Limonene-1,2-epoxide hydrolase is a bacterial enzyme, here from Pseudomonadota, that opens an epoxide ring with water. The site addressed by this antibody Fv combined a helix and its following loop in the middle of the enzyme's sequence, a neighboring strand, and the C-terminal helix and tail.

The target sequence: MSANVGRKQAGKEHRGNETAQAVALVREFFEATVATPEGFWNSFHAYFNDGTIWENVGLAQTIGPEEATNFARAFPVQFHHMRIEDLVLSGEGNRIHAERVDHFCRQDGTIILTVRALGVIEIEGGKIARWRDYFDTAGFLAAIGQQAG

The starting Fv: VH: DVQLQESGPSLVKPSQTLSLTCSVTGDLDSDDKWSWIRKFPGNRLEYMGYVDYDGFARYNPSLKSRISITRDTSKNQYYLDLNSVTTEDTATYYCANLGGDYWGQGTLVTVSA VL: DIVLTQSPATLSVTPGNSVSLSCRASQSVGLLLHWYQQKSHESPRLLIKFTSNLSSGIPSRFSGSGSGTDFTLSINSVETEDFGMYFCQQVPPWPRTFGGGTKLEIK

Predicted complex (target, then binder):
């Protein structure tokens, strides 16, 4: 995917290229979150800007990579790393939908909790500007509330 | 079940370092994060910090340069060091898992000359 | 830091009556709020996780509700073993903070 200095062509080509670039960025982001055990929170500094809003709808919201890292690292469920399954990306322009299955894992790989989520991710200037996740928050809180320490 | 036990001195002089140990026993298959909390005279609770499975620690900004929380995974022990104590650090100190389901009995530490 | 303000500071009740304890946060914490009980000479005991989820072994006479900035712990038909201190704790912003507590005492 190379930069094209003459990209003042027809609007159709510009929007298609913008969509492909946004999808590639979002795929790269989710791949980074699972590349290492620490990837779930360490990737925020690479992919967020200072004003990025990460919303777990009905649960919590953070602004910027420091708040996101703090939230993820002190997350109220005891887990070691993430795995992501069945990632499907779609969208138009700078607004991408990410359907996936997230697994929260212990150090030995045992799955503690599985969440099916639909995310809406908005891209600005090559960074994530907003990430909104929709999932069963009542079920999530009940499940982690039943886990002993 | 998981059991936590705090140990260390009950009396520390001002300007010294307070050092406590949390020993964890029992079924540890679910917890990788351990924390220290203290209760001051007058029932005020303060969350001091925690240490993660990889040794990463996070501290209350009010204690920033004075506090260190570390772990020895081979011993299932977790340590609190609080430097340069004053009489205002007199409190009951607890270790607990990050989720709050398991707490030690607490140890009263008095800081006095 | 998020300030949690608990009210009332002291609540006197006759066993068998029901009570509600308030916790108010200086900014929204969503549903990420816990309730602890602490009796004299004991360690804190986690009662309620995430606003409304009873911790293991906690009697069903305890319940929690609320969201955002306003939270309530309810005890239906208070029993003599329920007297002591009650603290709320918020989880998501660092540092985690506790409320100042409500003392539940016998009338």
């Amino acid at each position: 995917m190379s930069a094209n200095v003459g990209r003042k062509q027809a609007g159709k080509e510009h929007r298609g290229n913008e969509t492909a670039q946004a999808v590639a960025l979002v795929r790269e982001f989710f791949e980074a979150t699972v590349a290492t055990p620490e990837g779930f929170w360490n990737s925020f500094h690479a992919y967020f800007n200072d004003g990025t809003i990460w919303e777990n709808v009905g649960l919590a919201q953070t602004i910027g990579p420091e708040e996101a890292t703090n939230f993820a690292r002190a997350f109220p469920v005891q887990f070691h790393h993430m795995r992501i399954e069945d990632l499907v990306l779609s969208g138009e322009g700078n607004r991408i939908h990410a359907e996936r299955v997230d697994h929260f894992c212990r150090q030995d790989g045992t799955i503690i909790l599985t969440v099916r989520a639909l995310g809406v991710i908005e891209i600005e200037g090559g960074k994530i500007a907003r990430w909104r996740d929709y999932f069963d928050t009542a079920g999530f809180l009940a499940a982690i509330g039943q886990q002993a320490g | 079940d998981v059991q936590l036990q705090e140990s260390g001195p009950s009396l520390v002089k001002p300007s010294q370092t307070l050092s406590l140990t949390c020993s964890v026993t029992g079924d540890l298959d679910s917890d990788d994060k351990w924390s220290w909390i203290r209760k001051f005279p007058g029932n005020r609770l303060e969350y001091m910090g925690y240490v993660d499975y990889d040794g990463f620690a996070r501290y209350n900004p009010s204690l920033k340069s004075r506090i260190s929380i570390t772990r020895d995974t081979s011993k299932n022990q977790y340590y609190l060091d609080l430097n340069s104590v004053t009489t205002e650090d007199t409190a009951t100190y607890y270790c607990a898992n990050l989720g709050g389901d398991y707490w030690g009995q607490g140890t009263l530490v008095t800081v006095s000359a | 830091d998020i300030v949690l303000t608990q009210s009332p500071a002291t609540l006197s009740v006759t066993p068998g009556n029901s009570v509600s304890l308030s916790c108010r946060a200086s900014q929204s914490v969503g549903l990420l709020l816990h309730w602890y009980q602490q009796k004299s000479h004991e360690s804190p005991r986690l009662l309620i996780k995430f606003t409304s989820n009873l911790s293991s072994g906690i009697p069903s006479r305890f319940s929690g509700s609320g969201s955002g900035t306003d939270f309530t712990l309810s005890i239906n038909s208070v029993e003599t073993e329920d007297f002591g201190m009650y603290f709320c704790q918020q989880v998501p912003p660092w540092p985690r903070t506790f409320g100042g507590g409500t003392k539940l005492e016998i009338k």

Binder residues carry H: for the heavy chain or L: for the light chain, and target residues have no prefix. Numbering runs sequentially along each chain, not by an antibody scheme. All structures and outcomes here were predicted by computer, and none was tested in the lab. Each candidate was made from the incumbent, the best design so far, and compared with it.

The first candidate combined H:F56Y and L:R96W. The phenylalanine, in CDR-H2, lay against R73, while the arginine, in CDR-L3, hydrogen-bonded to the backbone of A74. In this variant, the predicted interaction with the target was strengthened, and it became the incumbent. H:Y56 made a hydrogen bond to E66, and L:W96 rested on A74. Either the added hydroxyl or the broad ring over a small alanine could have supplied the gain.

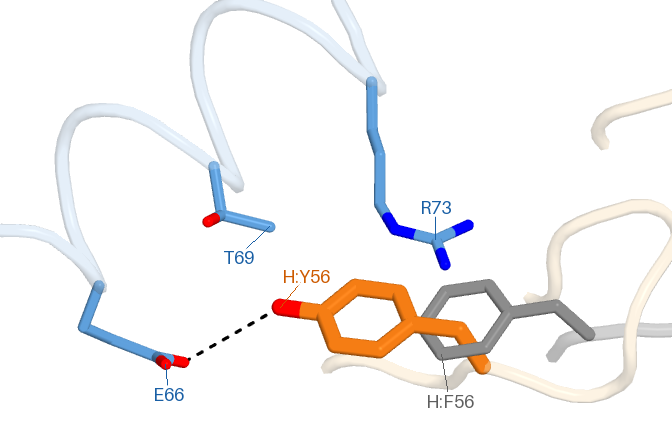
H:F56Y, with the old side chain in gray, the new one in orange, and target residues E66, T69 and R73 in blue. Dashes in these pictures mark polar contacts in a single prediction; the description keeps to bonds found in a majority of the models.

Next came L:G30Y in CDR-L1, where the glycine only grazed L59. Set against the target, the variant showed a computed gain in affinity and was kept. The tyrosine spread across G58, L59 and A60, although H:D52 stopped packing against R73. In this background, the ring probably helped by covering surface that glycine could not reach.

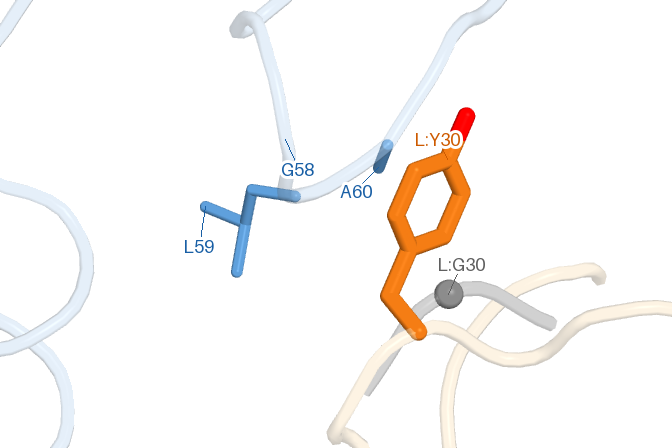
L:G30Y beside target residues G58, L59 and A60.

H:K33L and H:L98P replaced a CDR-H1 lysine that leaned on R73 and a CDR-H3 leucine that touched A74. With this pair, the binder was expected to bind far less avidly, and the incumbent stayed. No reliable bound structure emerged. Losing the lysine's amine or constraining CDR-H3 with proline could each have been responsible.

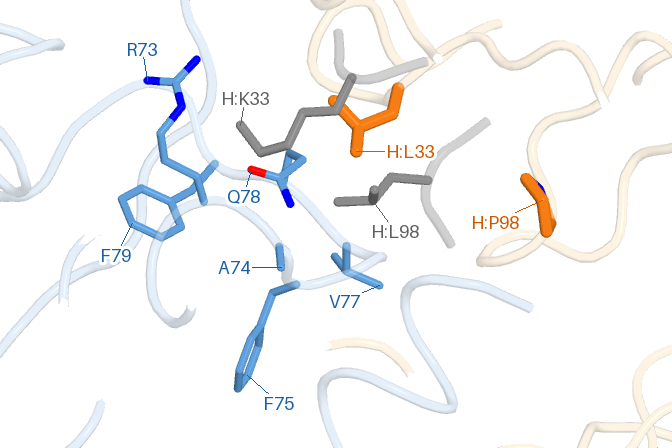
H:K33L and H:L98P with nearby target residues, including R73, A74 and F75.

L:N53Q lengthened a CDR-L2 side chain that sat against G145. The prediction marked it as affinity-enhancing, and it was carried forward. The glutamine hydrogen-bonded to the backbone of L141, suggesting that one extra methylene brought its amide within reach of a partner in the C-terminal helix. Elsewhere, H:R58 moved its hydrogen bond from N70 to the E66 backbone, and L:L32 lost contact with F75.

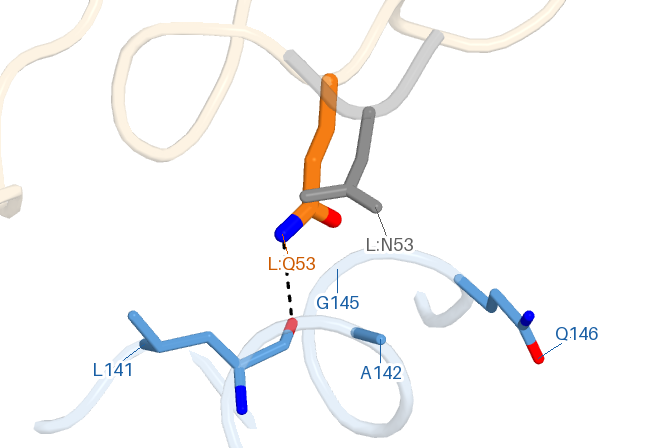
L:N53Q alongside target residues L141, A142, G145 and Q146.

H:S30Y and H:K33I both altered CDR-H1. The serine hydrogen-bonded to Q107, and the lysine lay along R73 and bonded to its backbone. The modelled interaction was greatly weakened, so neither mutation was kept. There was no dependable complex to inspect. Both candidates that made H:K33 hydrophobic had now fared badly, hinting that its amine mattered, though each carried a second mutation.

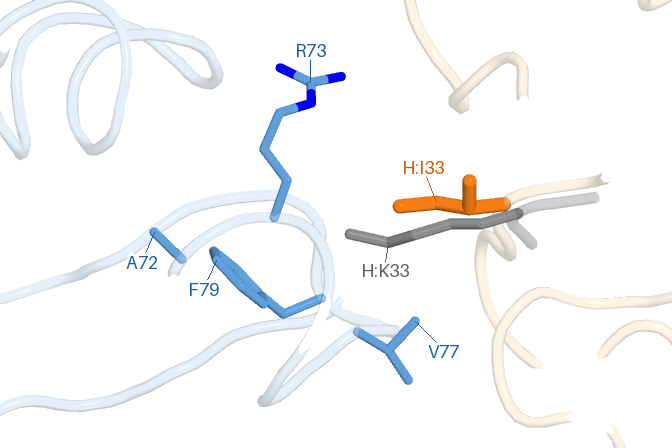
H:K33I among target residues A72, R73, V77 and F79.

L:L31Q put a polar amide in place of a CDR-L1 leucine that rested on L141. The comparison gave essentially no change in predicted affinity, and the incumbent held. The glutamine only brushed L141, and H:R58 lost its bond to the E66 backbone. The contact between the leucines apparently contributed little.

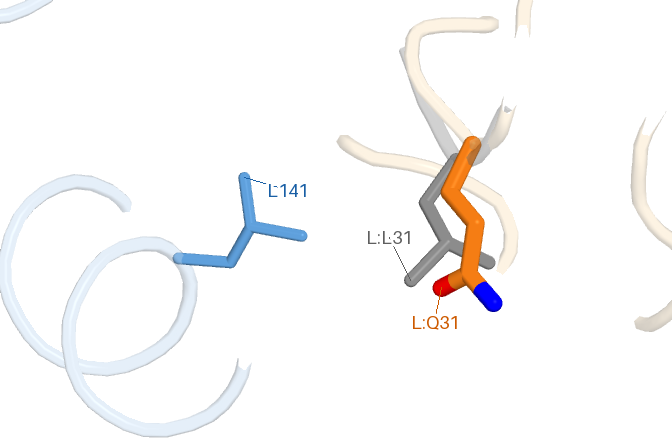
L:L31Q next to target residue L141.

L:F50S changed the CDR-L2 phenylalanine that nestled among P76, L141, I144 and G145. With serine there, the binder was predicted to hold the target far less tightly, and the mutation was dropped. The Fv could not be placed with confidence. A small polar side chain probably could not fill the hydrophobic patch where the target's central loop met its C-terminal helix.

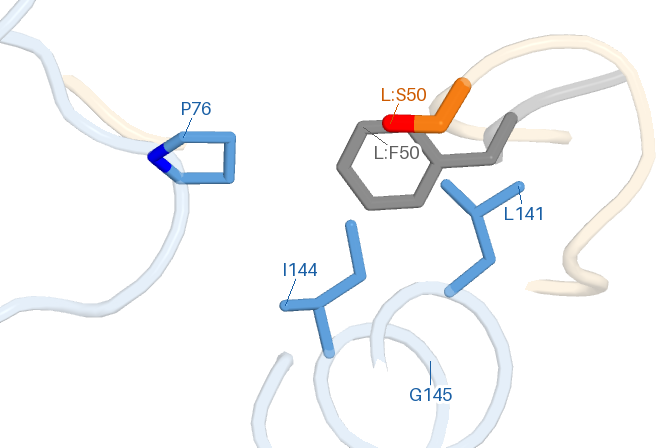
L:F50S with target residues P76, L141, I144 and G145.

H:D54Q exchanged a CDR-H2 aspartate, salt-bridged to R73, for a longer, neutral side chain. The computed verdict was strongly affinity-reducing, and the aspartate stayed. No trustworthy binding arrangement was found. Because this mutation came alone, it pointed directly to the position, most likely to the pairing of a short, negative side chain with the positive R73.

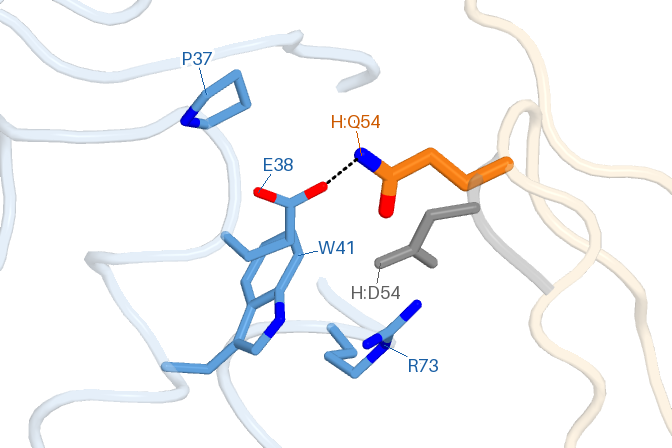
H:D54Q with target residues P37, E38, W41 and R73.

H:R58L and H:D101V each made a charged residue hydrophobic. The CDR-H2 arginine touched N70 and bonded to the E66 backbone, while the CDR-H3 aspartate touched A148 and bonded to the G149 backbone. In this variant, the predicted interaction was stronger, and it took over as incumbent.

H:L58 still lay against N70, H:V101 hardly reached A148, and both backbone bonds were gone. H:Y56 replaced H:Y50 as a hydrogen-bond partner of N70, H:D32 met Q78, and H:K33 stopped packing against R73. The lost bonds may not have repaid the cost of pulling charged groups out of water, but neither mutation was tested alone.

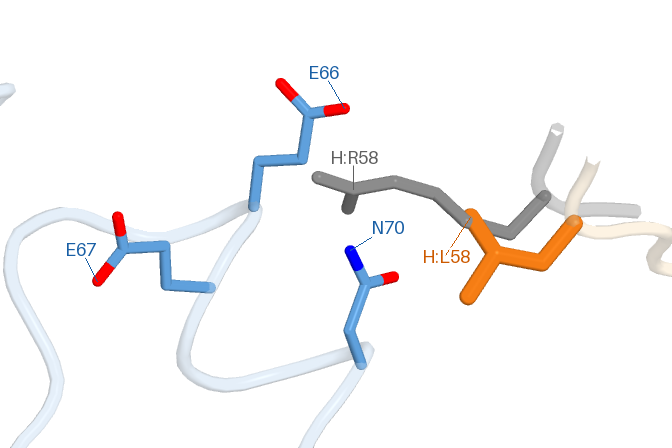
H:R58L near target residues E66, E67 and N70.

H:D54V and L:F50Y revisited the aspartate paired with R73 and the phenylalanine spanning P76 and the C-terminal helix. This variant registered a loss in predicted affinity and was set aside. The valine made no salt bridge and only skimmed E38. The tyrosine kept L141, I144 and G145 but lost P76. Either missing contact could have explained the decline.

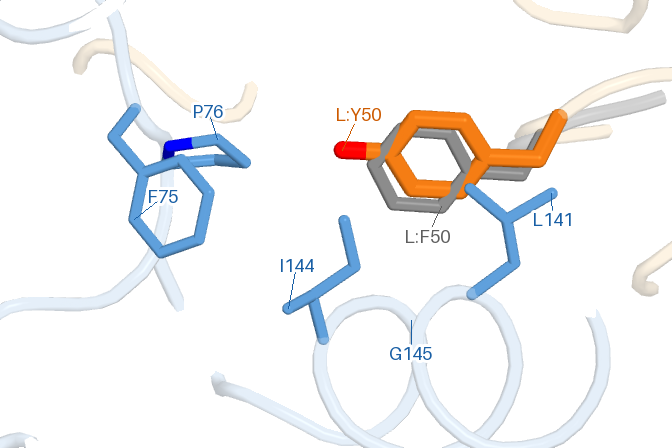
L:F50Y with target residues F75, P76, L141, I144 and G145.

H:S30A trimmed a serine then linked to Q78 by a backbone hydrogen bond, and L:P93K replaced a CDR-L3 proline with no consistent target contact. With both, the binder was expected to bind much as before, so the incumbent remained. The alanine only grazed Q107, while the lysine formed a salt bridge with E67. H:D29 also paired with R106, and L:P92 lost F71. The new charge pairs may have been worth little in water, or may have been offset by the losses.

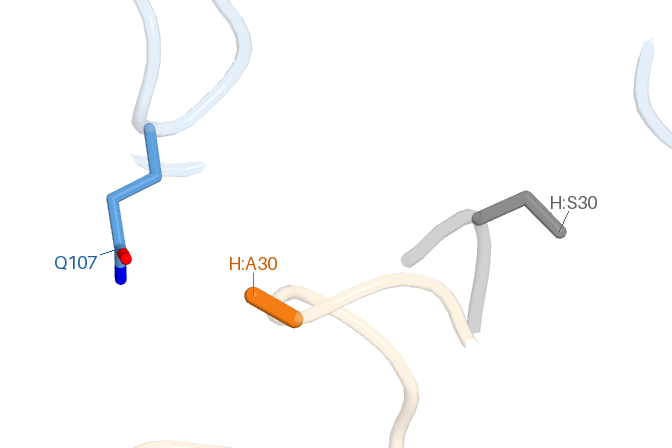
H:S30A near target residue Q107, with the old binder overlaid on the new pose.

L:Y30G and L:W96F removed the ring covering G58, L59 and A60 and shrank the one on A74. The prediction classed the pair as roughly affinity-neutral, and it was not adopted. The phenylalanine still covered A74, but the glycine scarcely reached L59. Meanwhile, H:D29 and H:D31 settled against Q78, and H:D29 paired with R106. Those gains, or the phenylalanine itself, may have made up for the tyrosine, whose earlier benefit might also have depended on context.

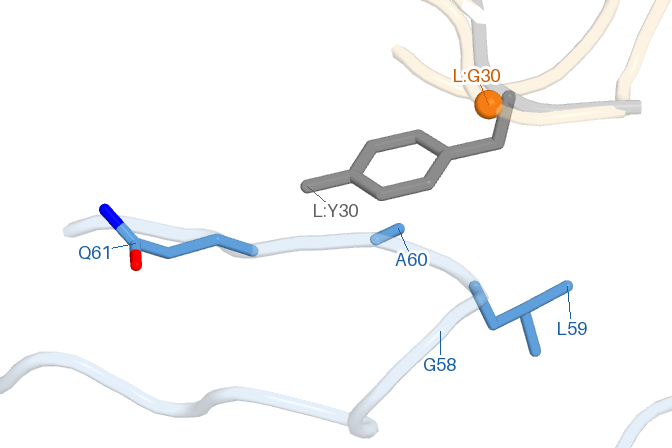
L:Y30G beside target residues G58, L59, A60 and Q61.

H:L28Q changed a CDR-H1 leucine in glancing contact with Q78. In this variant, the modelled interaction was preserved, and the incumbent stood. The glutamine found no steady partner, as suited a position on the rim of the interface. H:D29 and H:D31 gained salt bridges to R106, and H:D31 bonded to the Q107 backbone, but the contacts did not explain why no benefit followed.

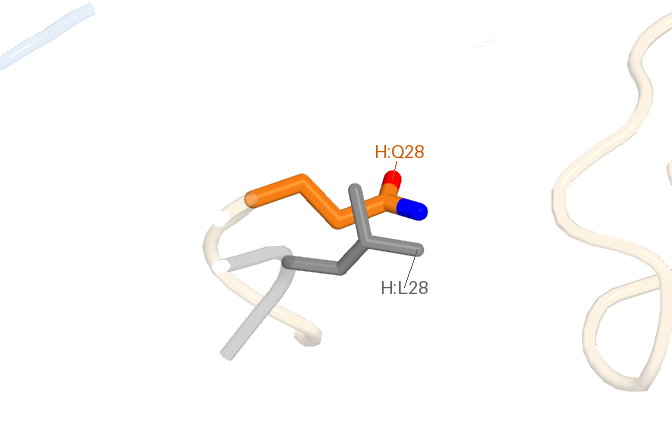
H:L28Q, with no target residue close enough to be drawn.

L:F50V put a small, branched hydrophobic residue in place of the ring lying on P76, L141, I144 and G145. The calculation returned a loss in affinity, and phenylalanine was retained. Valine reached L141 and I144 but neither P76 nor G145. Nearby, L:Y30 lost G58 and L:L31 lost L141, while heavy-chain contacts shifted around R73 and Q78. Hydrophobicity alone seemed insufficient without the reach to span the patch.

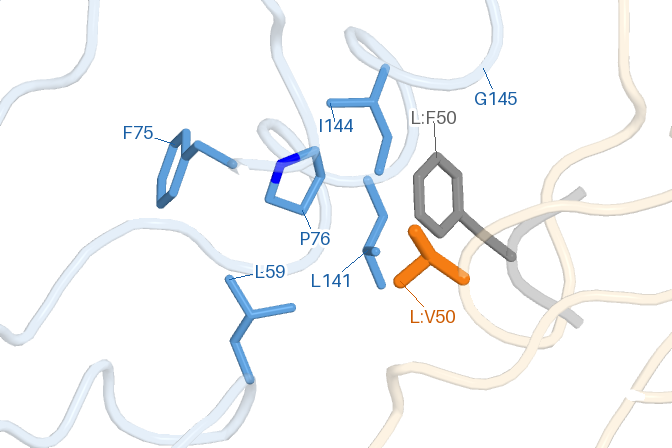
L:F50V with surrounding target residues, including P76, L141, I144 and G145.

H:Y53R came with L:L32Y. The CDR-H2 tyrosine hydrogen-bonded to W41 and lay against H80, and the CDR-L1 leucine touched L59. With these mutations, the binder was predicted to bind much less avidly, and both were discarded. No convincing complex was obtained. An arginine near R73 might have been repelled, or the larger tyrosine might have crowded L59.

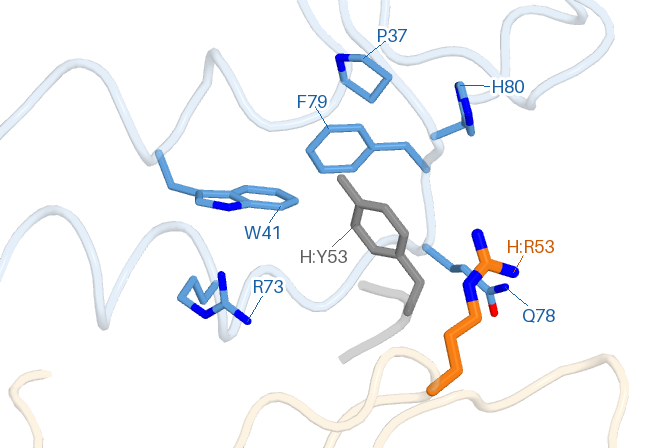
H:Y53R with nearby target residues, including W41, R73 and H80.

L:F50I substituted isoleucine for the phenylalanine bridging P76 and the C-terminal helix. It was computed to be affinity-reducing, leaving the incumbent in place. Like valine, it held L141 and I144 and missed P76 and G145. L:K49 also let go of G145, although L:Q53 gained a bond to that residue's backbone. Every replacement of L:F50 that yielded a clear structure had lost P76, suggesting that the plain phenyl ring fitted this gap particularly well.

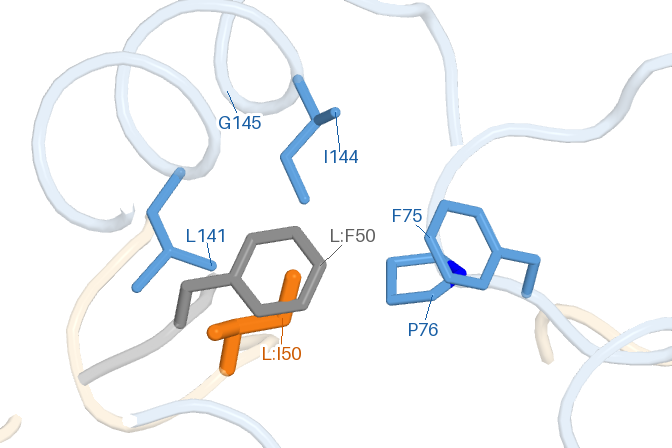
L:F50I with target residues F75, P76, L141, I144 and G145.

Another candidate combined H:D31N, H:G99S, L:L31Q and L:P92G. In the heavy chain, the CDR-H1 aspartate had a backbone hydrogen bond with Q78, and the CDR-H3 glycine brushed P76. In the light chain, the leucine rested on L141 and the CDR-L3 proline on F71. The predicted interaction was strengthened, and this variant became the incumbent.

H:N31 lay against Q78, H:S99 reached A148, and L:Q31 kept contact with L141, while L:G92 had no steady partner. H:D29 engaged Q78 and formed a salt bridge with R106, and H:K33 bonded to the F75 backbone. Better seating of the heavy-chain loops was a plausible cause, but no single mutation could be credited, and L:L31Q alone had earlier been neutral.

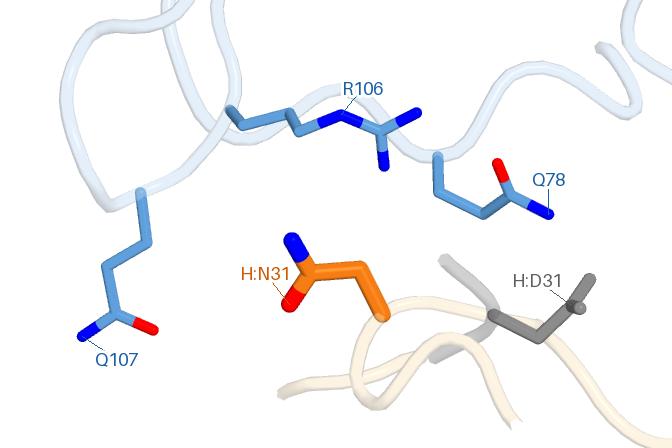
H:D31N with target residues Q78, R106 and Q107.

That candidate was the best overall, with a confidently modelled interface and a far better predicted standing than the starting Fv. It carried H:D31N, H:F56Y, H:R58L, H:G99S and H:D101V, together with L:G30Y, L:L31Q, L:N53Q, L:P92G and L:R96W.

Its sequence: VH: DVQLQESGPSLVKPSQTLSLTCSVTGDLDSNDKWSWIRKFPGNRLEYMGYVDYDGYALYNPSLKSRISITRDTSKNQYYLDLNSVTTEDTATYYCANLSGVYWGQGTLVTVSA VL: DIVLTQSPATLSVTPGNSVSLSCRASQSVYQLLHWYQQKSHESPRLLIKFTSQLSSGIPSRFSGSGSGTDFTLSINSVETEDFGMYFCQQVGPWPWTFGGGTKLEIK

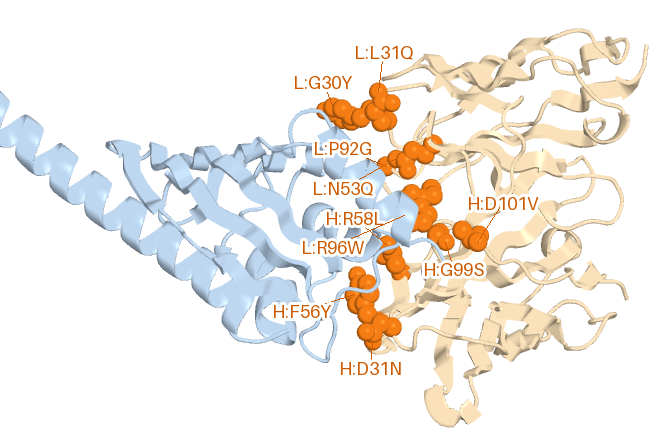
The whole final complex, with the target in pale blue, the binder in pale orange, and side chains that differ from the start as orange spheres.

The predictions most clearly favored two anchors against this target. One was phenylalanine at L:50, joining P76 to L141, I144 and G145. The other was aspartate at H:54, paired with R73 alongside H:D52. Less directly, they supported keeping a lysine at H:33 to bond to the backbone of R73 and F75, a tyrosine at H:53 against H80, and leucines at H:98 and L:32, although these were only changed in pairs.

Around that core, they favored glutamine at L:53 to reach the L141 backbone and, depending on context, tyrosine at L:30 over G58 to A60. Tyrosine at H:56 and leucine at H:58 by N70, and an aromatic ring at L:96 over A74, belonged to favorable combinations. H:28 and L:31 tolerated glutamine, and extra salt bridges at the rim did not reliably improve predicted affinity. The changes to avoid were small or branched residues at L:50, loss of the negative charge at H:54 and, more tentatively, a hydrophobic replacement for H:K33.